# Reshaping a minibinder for a C4-dicarboxylate ABC transporter

The target, from a C4-dicarboxylate ABC transporter: MLGWILEQTGLAQVAVTTFSTSDAFLCGVLNLRNRGLIQHSTLVADVKASAKTLKLSRLMTEAFDKVKLTLNHSKIMLVANDEWLVTVITSQNQTYGDRAECTFLTTDRDVYLNVHNMLNDLLDDTTTISLPRGEQATPAERA

The starting 65-residue minibinder: DSSKGTVEVTDIKGKLRTWTVPAELKKLNAYLGRIDGVDVAAFSDKLTPEELKEELKKELEKFLN

Folding the sequences together gives this model.
């Protein structure tokens, strides 16, 4: 989804919120970043996934410019540049039998701004934890 | 128009543009339309287009007041 959107928008700022993350997702984002499609990126992940979060902390800070941990149950992607405002929302609905996953996409400005403001309120919460950006190994560390 | 493998979207200046849908999204059930003045595309492997429209109404209420 994100890769396709960035191929359509070109270089953009990206914000992703998710309950959990995976090695595969983070490697995919890192690849998009290395291809020059991401100007600046923020990940918001759930703080209660702390054991998995510690294992992936370096990869998260390599794939994203900012990583925040907070109480978060949403799956949202915001992609923006000088040409596009894109909002993607993924939800699961038990009401239709199996846990059906629905993905909604819009380029509406008002939806983007409302979701962006909600994300900013989340990031300003005092319970939000910022992960330090991962660093390249120093020569002493590799010796 | 998901049947043609494209979606129509509006850029930041309000100009109508067309995006080519990737193969993995073409396989999904899709609703393409306007709800409460918002142009949206919704995709699911299990929900019908009619069911997607109803779910989309619920989600948009969360973000448009």
């Amino acid at each position: 989804m994100l890769g396709w959107i960035l191929e359509q928008t070109g270089l953009a700022q990206v914000a992703v919120t998710t309950f959990s993350t995976s090695d595969a997702f983070l490697c995919g984002v890192l690849n998009l970043r290395n291809r020059g499609l991401i100007q600046h990126s923020t990940l918001v992940a759930d703080v209660k996934a702390s054991a998995k979060t510690l294992k992936l902390s370096r990869l998260m800070t390599e794939a994203f410019d900012k990583v925040k941990l907070t109480l978060n149950h949403s799956k949202i992607m915001l992609v923006a540049n000088d040409e596009w405002l894109v909002t993607v929302i993924t939800s699961q609905n038990q009401t239709y039998g199996d846990r059906a996953e629905c993905t909604f996409l819009t380029t509406d400005r008002d939806v983007y701004l409302n979701v962006h403001n909600m994300l900013n309120d989340l990031l300003d919460d005092t319970t939000t934890i910022s992960l330090p950006r991962g660093e390249q190994a120093t020569p002493a560390e590799r010796a | 128009d998901s049947s043609k493998g494209t979606v129509e979207v509006t850029d930041i200046k309000g100009k109508l543009r067309t995006w080519t849908v990737p193969a993995e999204l073409k396989k999904l059930n899709a609703y393409l339309g306007r709800i409460d003045g918002v142009d949206v595309a919704a995709f699911s492997d299990k929900l019908t287009p009619e069911e997607l429209k109803e779910e989309l109404k619920k989600e948009l209420e969360k973000f448009l007041n």

At the center of the site, the binder's fourth strand pairs with the target's backbone at T103 and L105. On one side, binder W19 and L25 cover a hydrophobic patch around target W4 and W84, beside the acidic E83. On the other, the binder's second helix lies across target F104 and reaches V111.

All structures here are predicted, and every verdict on binding is computed from them rather than measured. Each mutant is compared with the parent sequence, the best design so far. Residues belong to the binder unless marked as the target's.

## The paired strands and neighboring loops

What happens with V to I at position 9, R to Q at 17, V to M at 40 and A to E at 41?

Prediction: The mutant scores below the parent sequence. Q17 still rests on target W84 but lacks arginine's salt bridge to target E83, one possible cost. I9 and E41 preserve the earlier contacts.

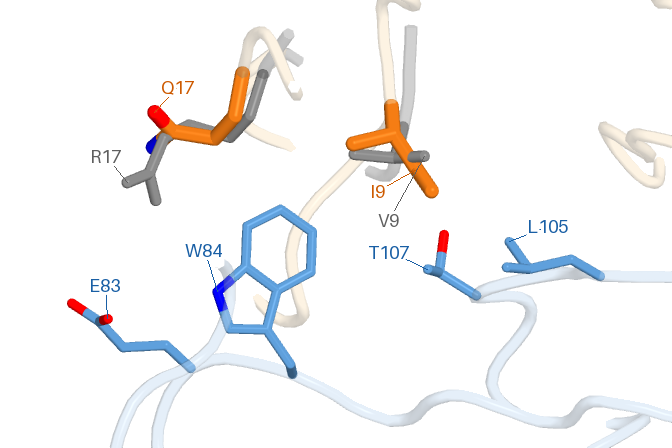
V to I at 9 and R to Q at 17 near target E83, W84 and T107, with old side chains gray, new ones orange and target residues blue. Here and below, any dashes link polar atoms that lie close in one sampled model; the text follows the consensus of the predictions, so the two can differ.

How about D to T at position 39, K to G at 46, L to F at 47 and E to H at 54?

Prediction: The effect is about neutral, so the parent sequence stays. G46 gives up a salt bridge to target D98, while F47 trades target Y96 for N93 and T95. The bridge may be dispensable, or the new packing may compensate.

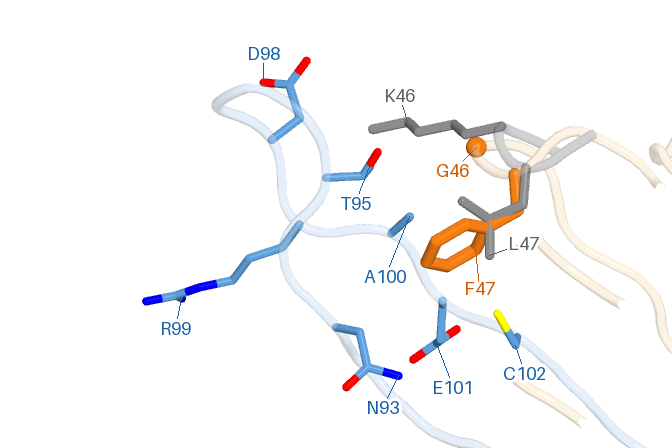
L to F at 47 and K to G at 46, with target N93, T95, D98 and A100.

What follows from F to V at position 43, K to R at 46, E to K at 55 and L to V at 60?

Prediction: Binding is far less likely, by the model, and the binder cannot be placed reliably. E55 hydrogen-bonds to target N93 in the parent sequence, but there are no trustworthy new contacts to compare.

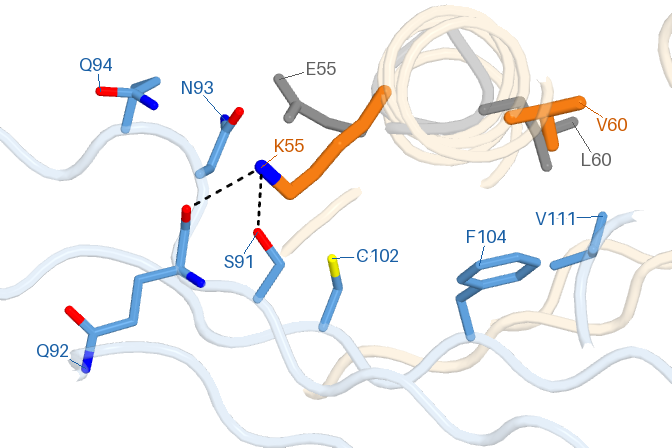
E to K at 55 and L to V at 60, with target N93, F104 and V111.

What about I to V at position 12, T to P at 20, V to I at 38 and L to M at 56?

Prediction: The effect is positive, and all four changes carry forward. V12 keeps its backbone pairing with target E83, adding contact with target W84 and a backbone hydrogen bond to target R109. P20 gains packing against target Q8. A closer fit may explain the gain, though no change is isolated.

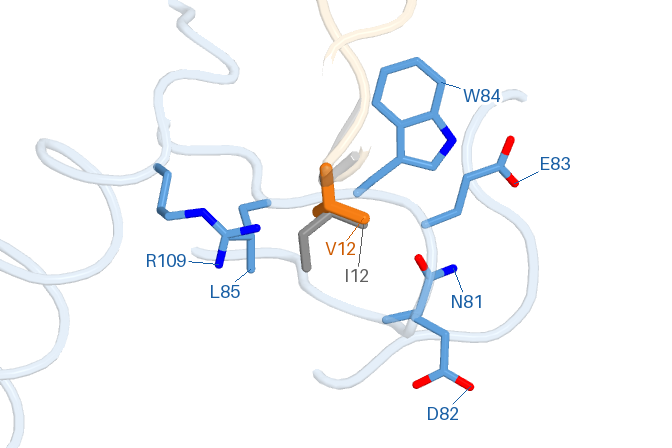
I to V at 12, with target E83, W84, L85 and R109.

How do T to I at position 10 and D to P at 39 fare?

Prediction: This mutant scores above the parent sequence and replaces it. The backbone hydrogen bonds to target T107 and T106 persist, so contacts do not explain why. Removing a negative charge near target D108 might help.

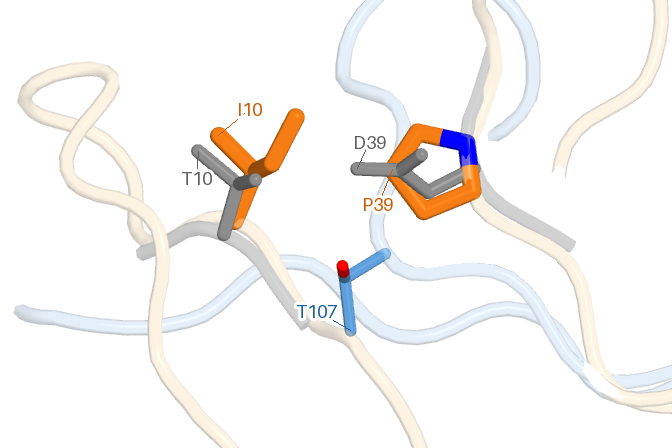
T to I at 10 and D to P at 39, with target T107.

What comes of D to A at position 11, L to P at 25, I to F at 38 and V to M at 40?

Prediction: The effect is strongly negative, with no dependable arrangement of the complex. Alanine removes a like charge beside target E83, but proline may distort the helix from which L25 reaches target M1 and W4.

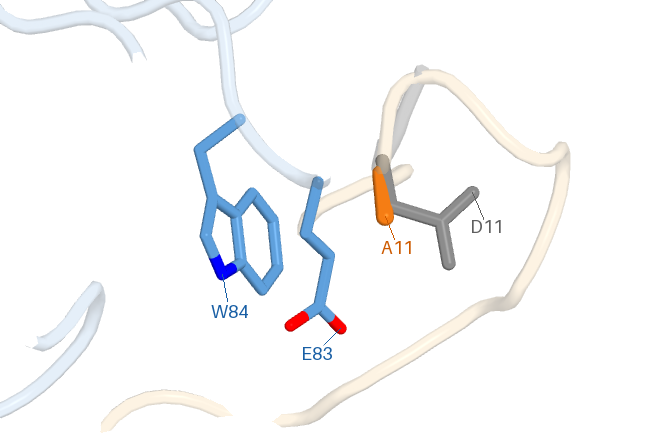
D to A at 11, with target E83 and W84.

And V to P at position 12, V to I at 40, A to M at 42 and L to F at 60?

Prediction: The model makes this mutant less likely to bind. P12 loses the backbone hydrogen bonds to target E83 and R109, plausibly because proline lacks an amide hydrogen and constrains the loop. F60 reaches target V111, but M56 loses target F104.

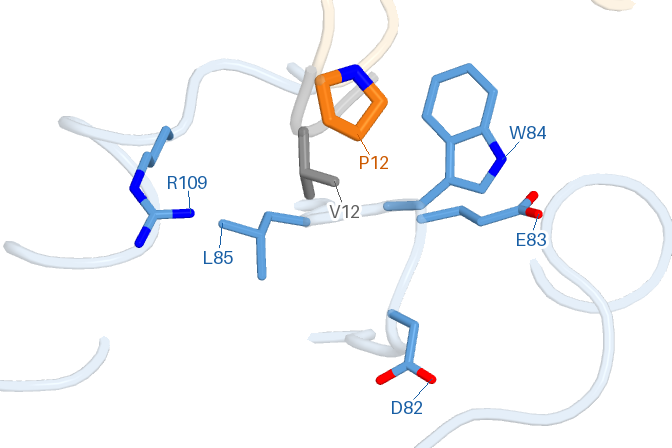
V to P at 12, with target E83, W84 and R109.

## The fourth strand and second helix

What do A to K at position 41 and L to I at 64 do?

Prediction: The mutant scores far below the parent sequence. K41 retains its backbone pairing with target L105, whereas I64 loses leucine's packing against target D110 and V111. Either isoleucine's branching or lysine's bulk and charge could be responsible.

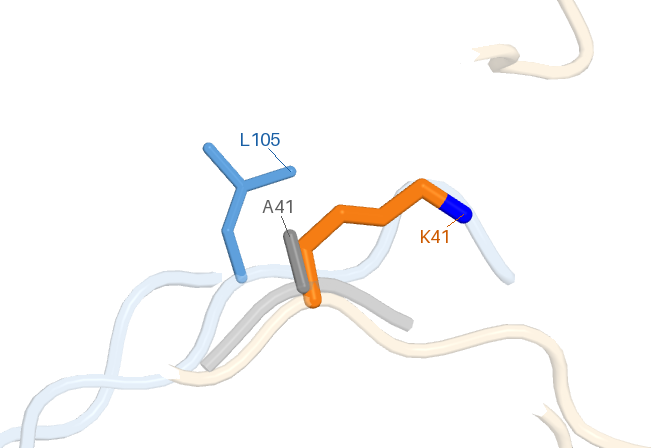
A to K at 41, with target L105.

What if we combine I to V at position 10, L to D at 25, A to M at 42 and F to S at 43?

Prediction: The effect is large and negative. D25 loses target W4 and only grazes target M1, suggesting that a carboxylate suits this greasy patch poorly. S43 preserves the strand pairing, and M42 gains contact with target F104.

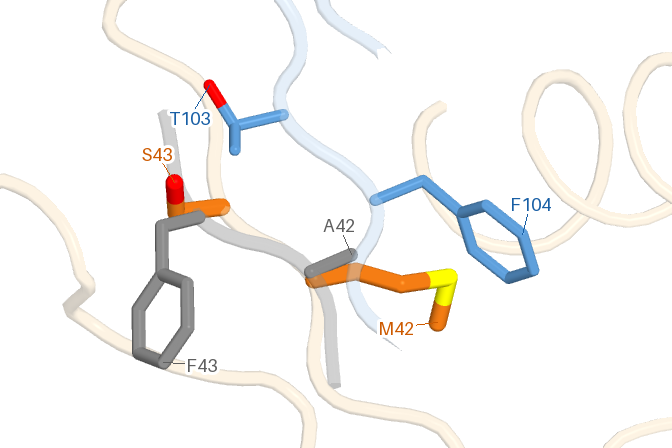
F to S at 43 and A to M at 42, with target T103 and F104.

Where do D to H at position 11, R to N at 17, I to N at 38 and S to N at 44 lead?

Prediction: By the model, binding is much less likely, and the binder's placement is uncertain. The changes may disturb R17 against target W84, I38 against target D108, or the hydrogen bond from S44 to target E101.

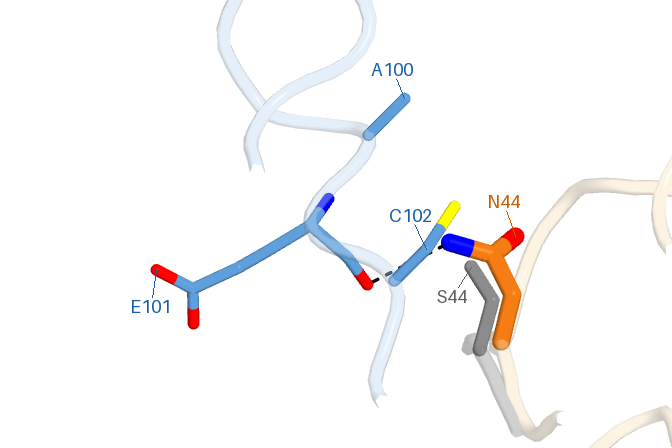
S to N at 44, with target A100, E101 and C102.

How about I to M at position 10, I to R at 38, S to Y at 44 and E to S at 55?

Prediction: This combination scores far below the parent sequence, although R38 forms salt bridges with target D108 and D110. Y44 loses the hydrogen bond to target E101, and S55 switches from target N93 to S91. Those losses may outweigh the new charge pairing.

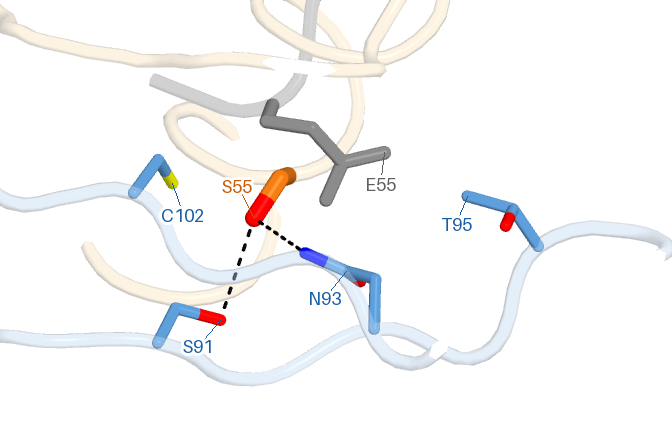
E to S at 55, with target S91 and N93.

What happens with D to S at position 1 and L to Y at 60?

Prediction: The mutant is more likely to bind, by the model, and becomes the parent sequence. Where leucine touches target F104, Y60 lies against target V111 and hydrogen-bonds to target D108. A ring tipped with a hydroxyl seems suited to this mixed surface. S1 makes no lasting contact, though an indirect contribution remains possible.

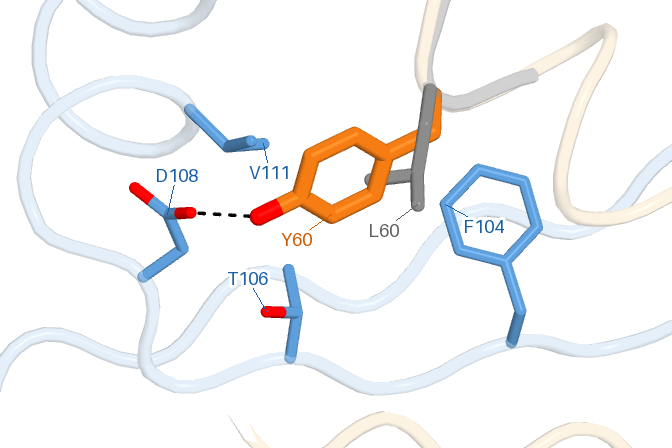
L to Y at 60, with target F104, D108 and V111.

And D to P at position 11, F to Q at 43, L to S at 47 and L to F at 64?

Prediction: The effect is strongly negative. S47 loses its packing on target A100, and F64 keeps target V111 but not D110. L25 also leaves target M1 and W4, suggesting that the disturbance spreads across the interface.

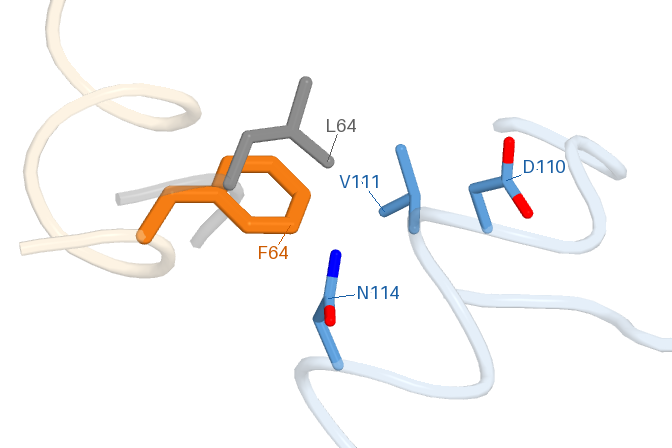
L to F at 64, with target D110, V111 and N114 and the old binder laid onto the new pose.

## Around target E83, T103 and Y96

What follows from R to F at position 17 and E to V at 59?

Prediction: The mutant scores far below the parent sequence and has no reliable docked position. Both changes replace long, flexible side chains that lie against aromatic rings, target W84 and F104 respectively. Either could matter.

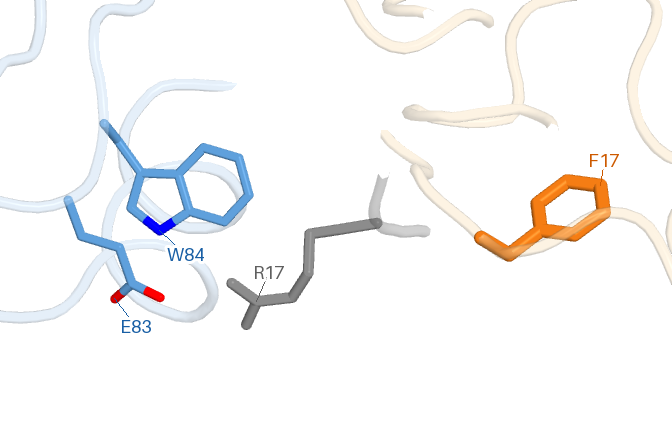
R to F at 17, with target E83 and W84 and the mutant laid onto the parent sequence's pose.

How do L to S at position 25, A to L at 41, F to E at 43 and L to G at 47 fare?

Prediction: The model finds binding far less likely. Strand pairing survives, but S25 and G47 lose steady contact with the target, and Y60 loses its bond to target D108. Backbone pairing alone appears insufficient.

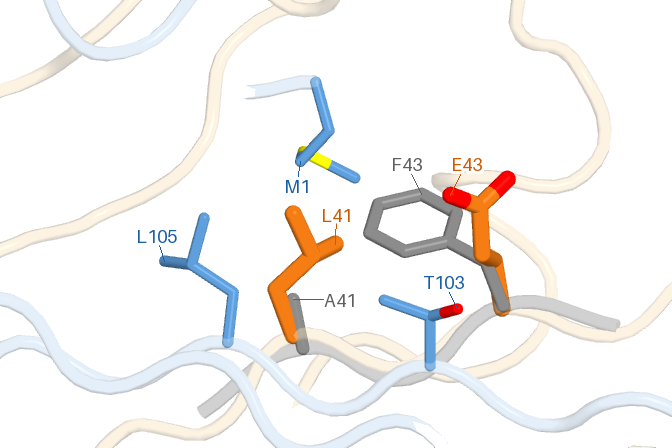
A to L at 41 and F to E at 43, with target M1, T103 and L105.

What about D to H at position 11 and E to L at 51?

Prediction: The mutant scores about level with the parent sequence and is not kept. H11 replaces a like-charge encounter with a hydrogen bond to target E83, while R17 loses its salt bridge there, perhaps an even trade. L51 lets go of target Y96.

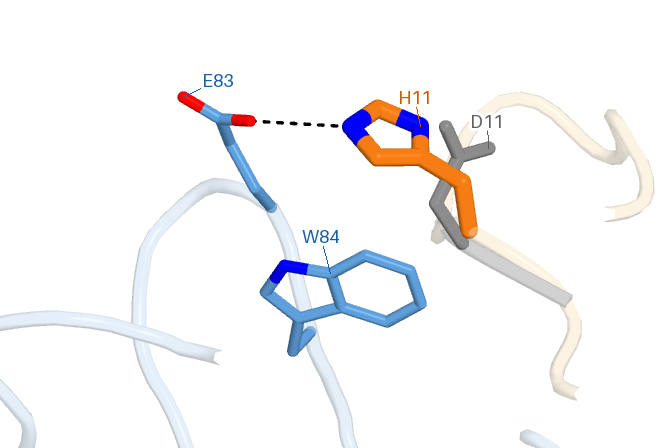
D to H at 11, with target E83 and W84.

What comes of F to L at position 43 and E to D at 51?

Prediction: The effect is roughly neutral, and the parent sequence stands. L43 maintains the pairing with target T103, and leucine may be large and hydrophobic enough to stand in for phenylalanine. D51 loses target Y96 at little apparent cost.

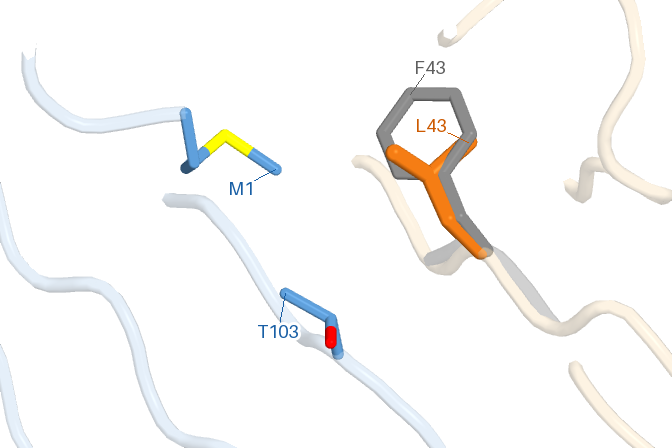
F to L at 43, with target M1 and T103.

What do D to E at position 45 and E to R at 51 do?

Prediction: Binding is about as likely as before, by the model, and neither change is kept. Position 45 still only brushes target E101. R51 leaves target Y96, again suggesting that this contact matters little.

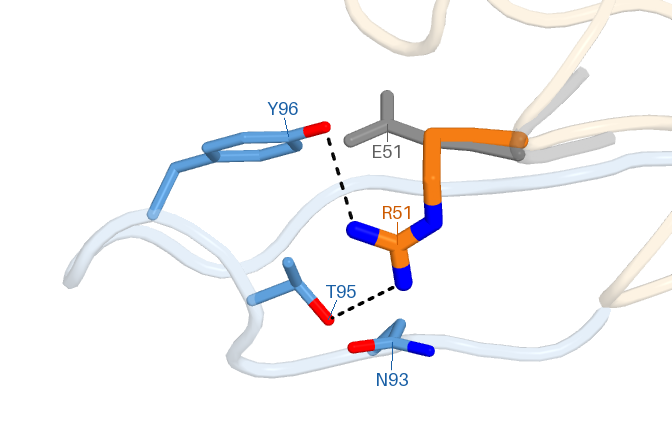
E to R at 51, with target N93, T95 and Y96.

## The whole interface

The best design carries S1, I10, V12, P20, I38, P39, M56 and Y60, and in the predictions it scores far above the start.

Its sequence: SSSKGTVEVIDVKGKLRTWPVPAELKKLNAYLGRIDGIPVAAFSDKLTPEELKEEMKKEYEKFLN

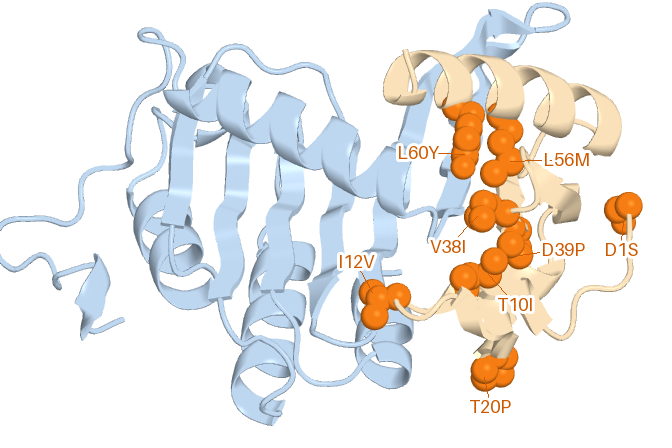
The final complex, with the target pale blue, the binder pale orange and side chains that differ from the start as orange spheres.

The predictions favor a binder that pairs its backbone with the target at positions 12, 41 and 43, then surrounds those bonds with hydrophobic packing: W19 and L25 at target W4, and F63 and L64 along the target helix bearing V111. They favor valine at 12, a small alanine at 41, and phenylalanine or leucine at 43 and 47. For polar contacts, they favor R17 beside target E83 and W84, S44 at target E101, E55 at target N93 and Y60 at target D108. Position 51 is permissive.

They disfavor proline at 12 or 25, polar replacements at 25, 38, 43 and 47, and isoleucine or phenylalanine at 64. Because every mutant combines changes, each of these preferences is an inference.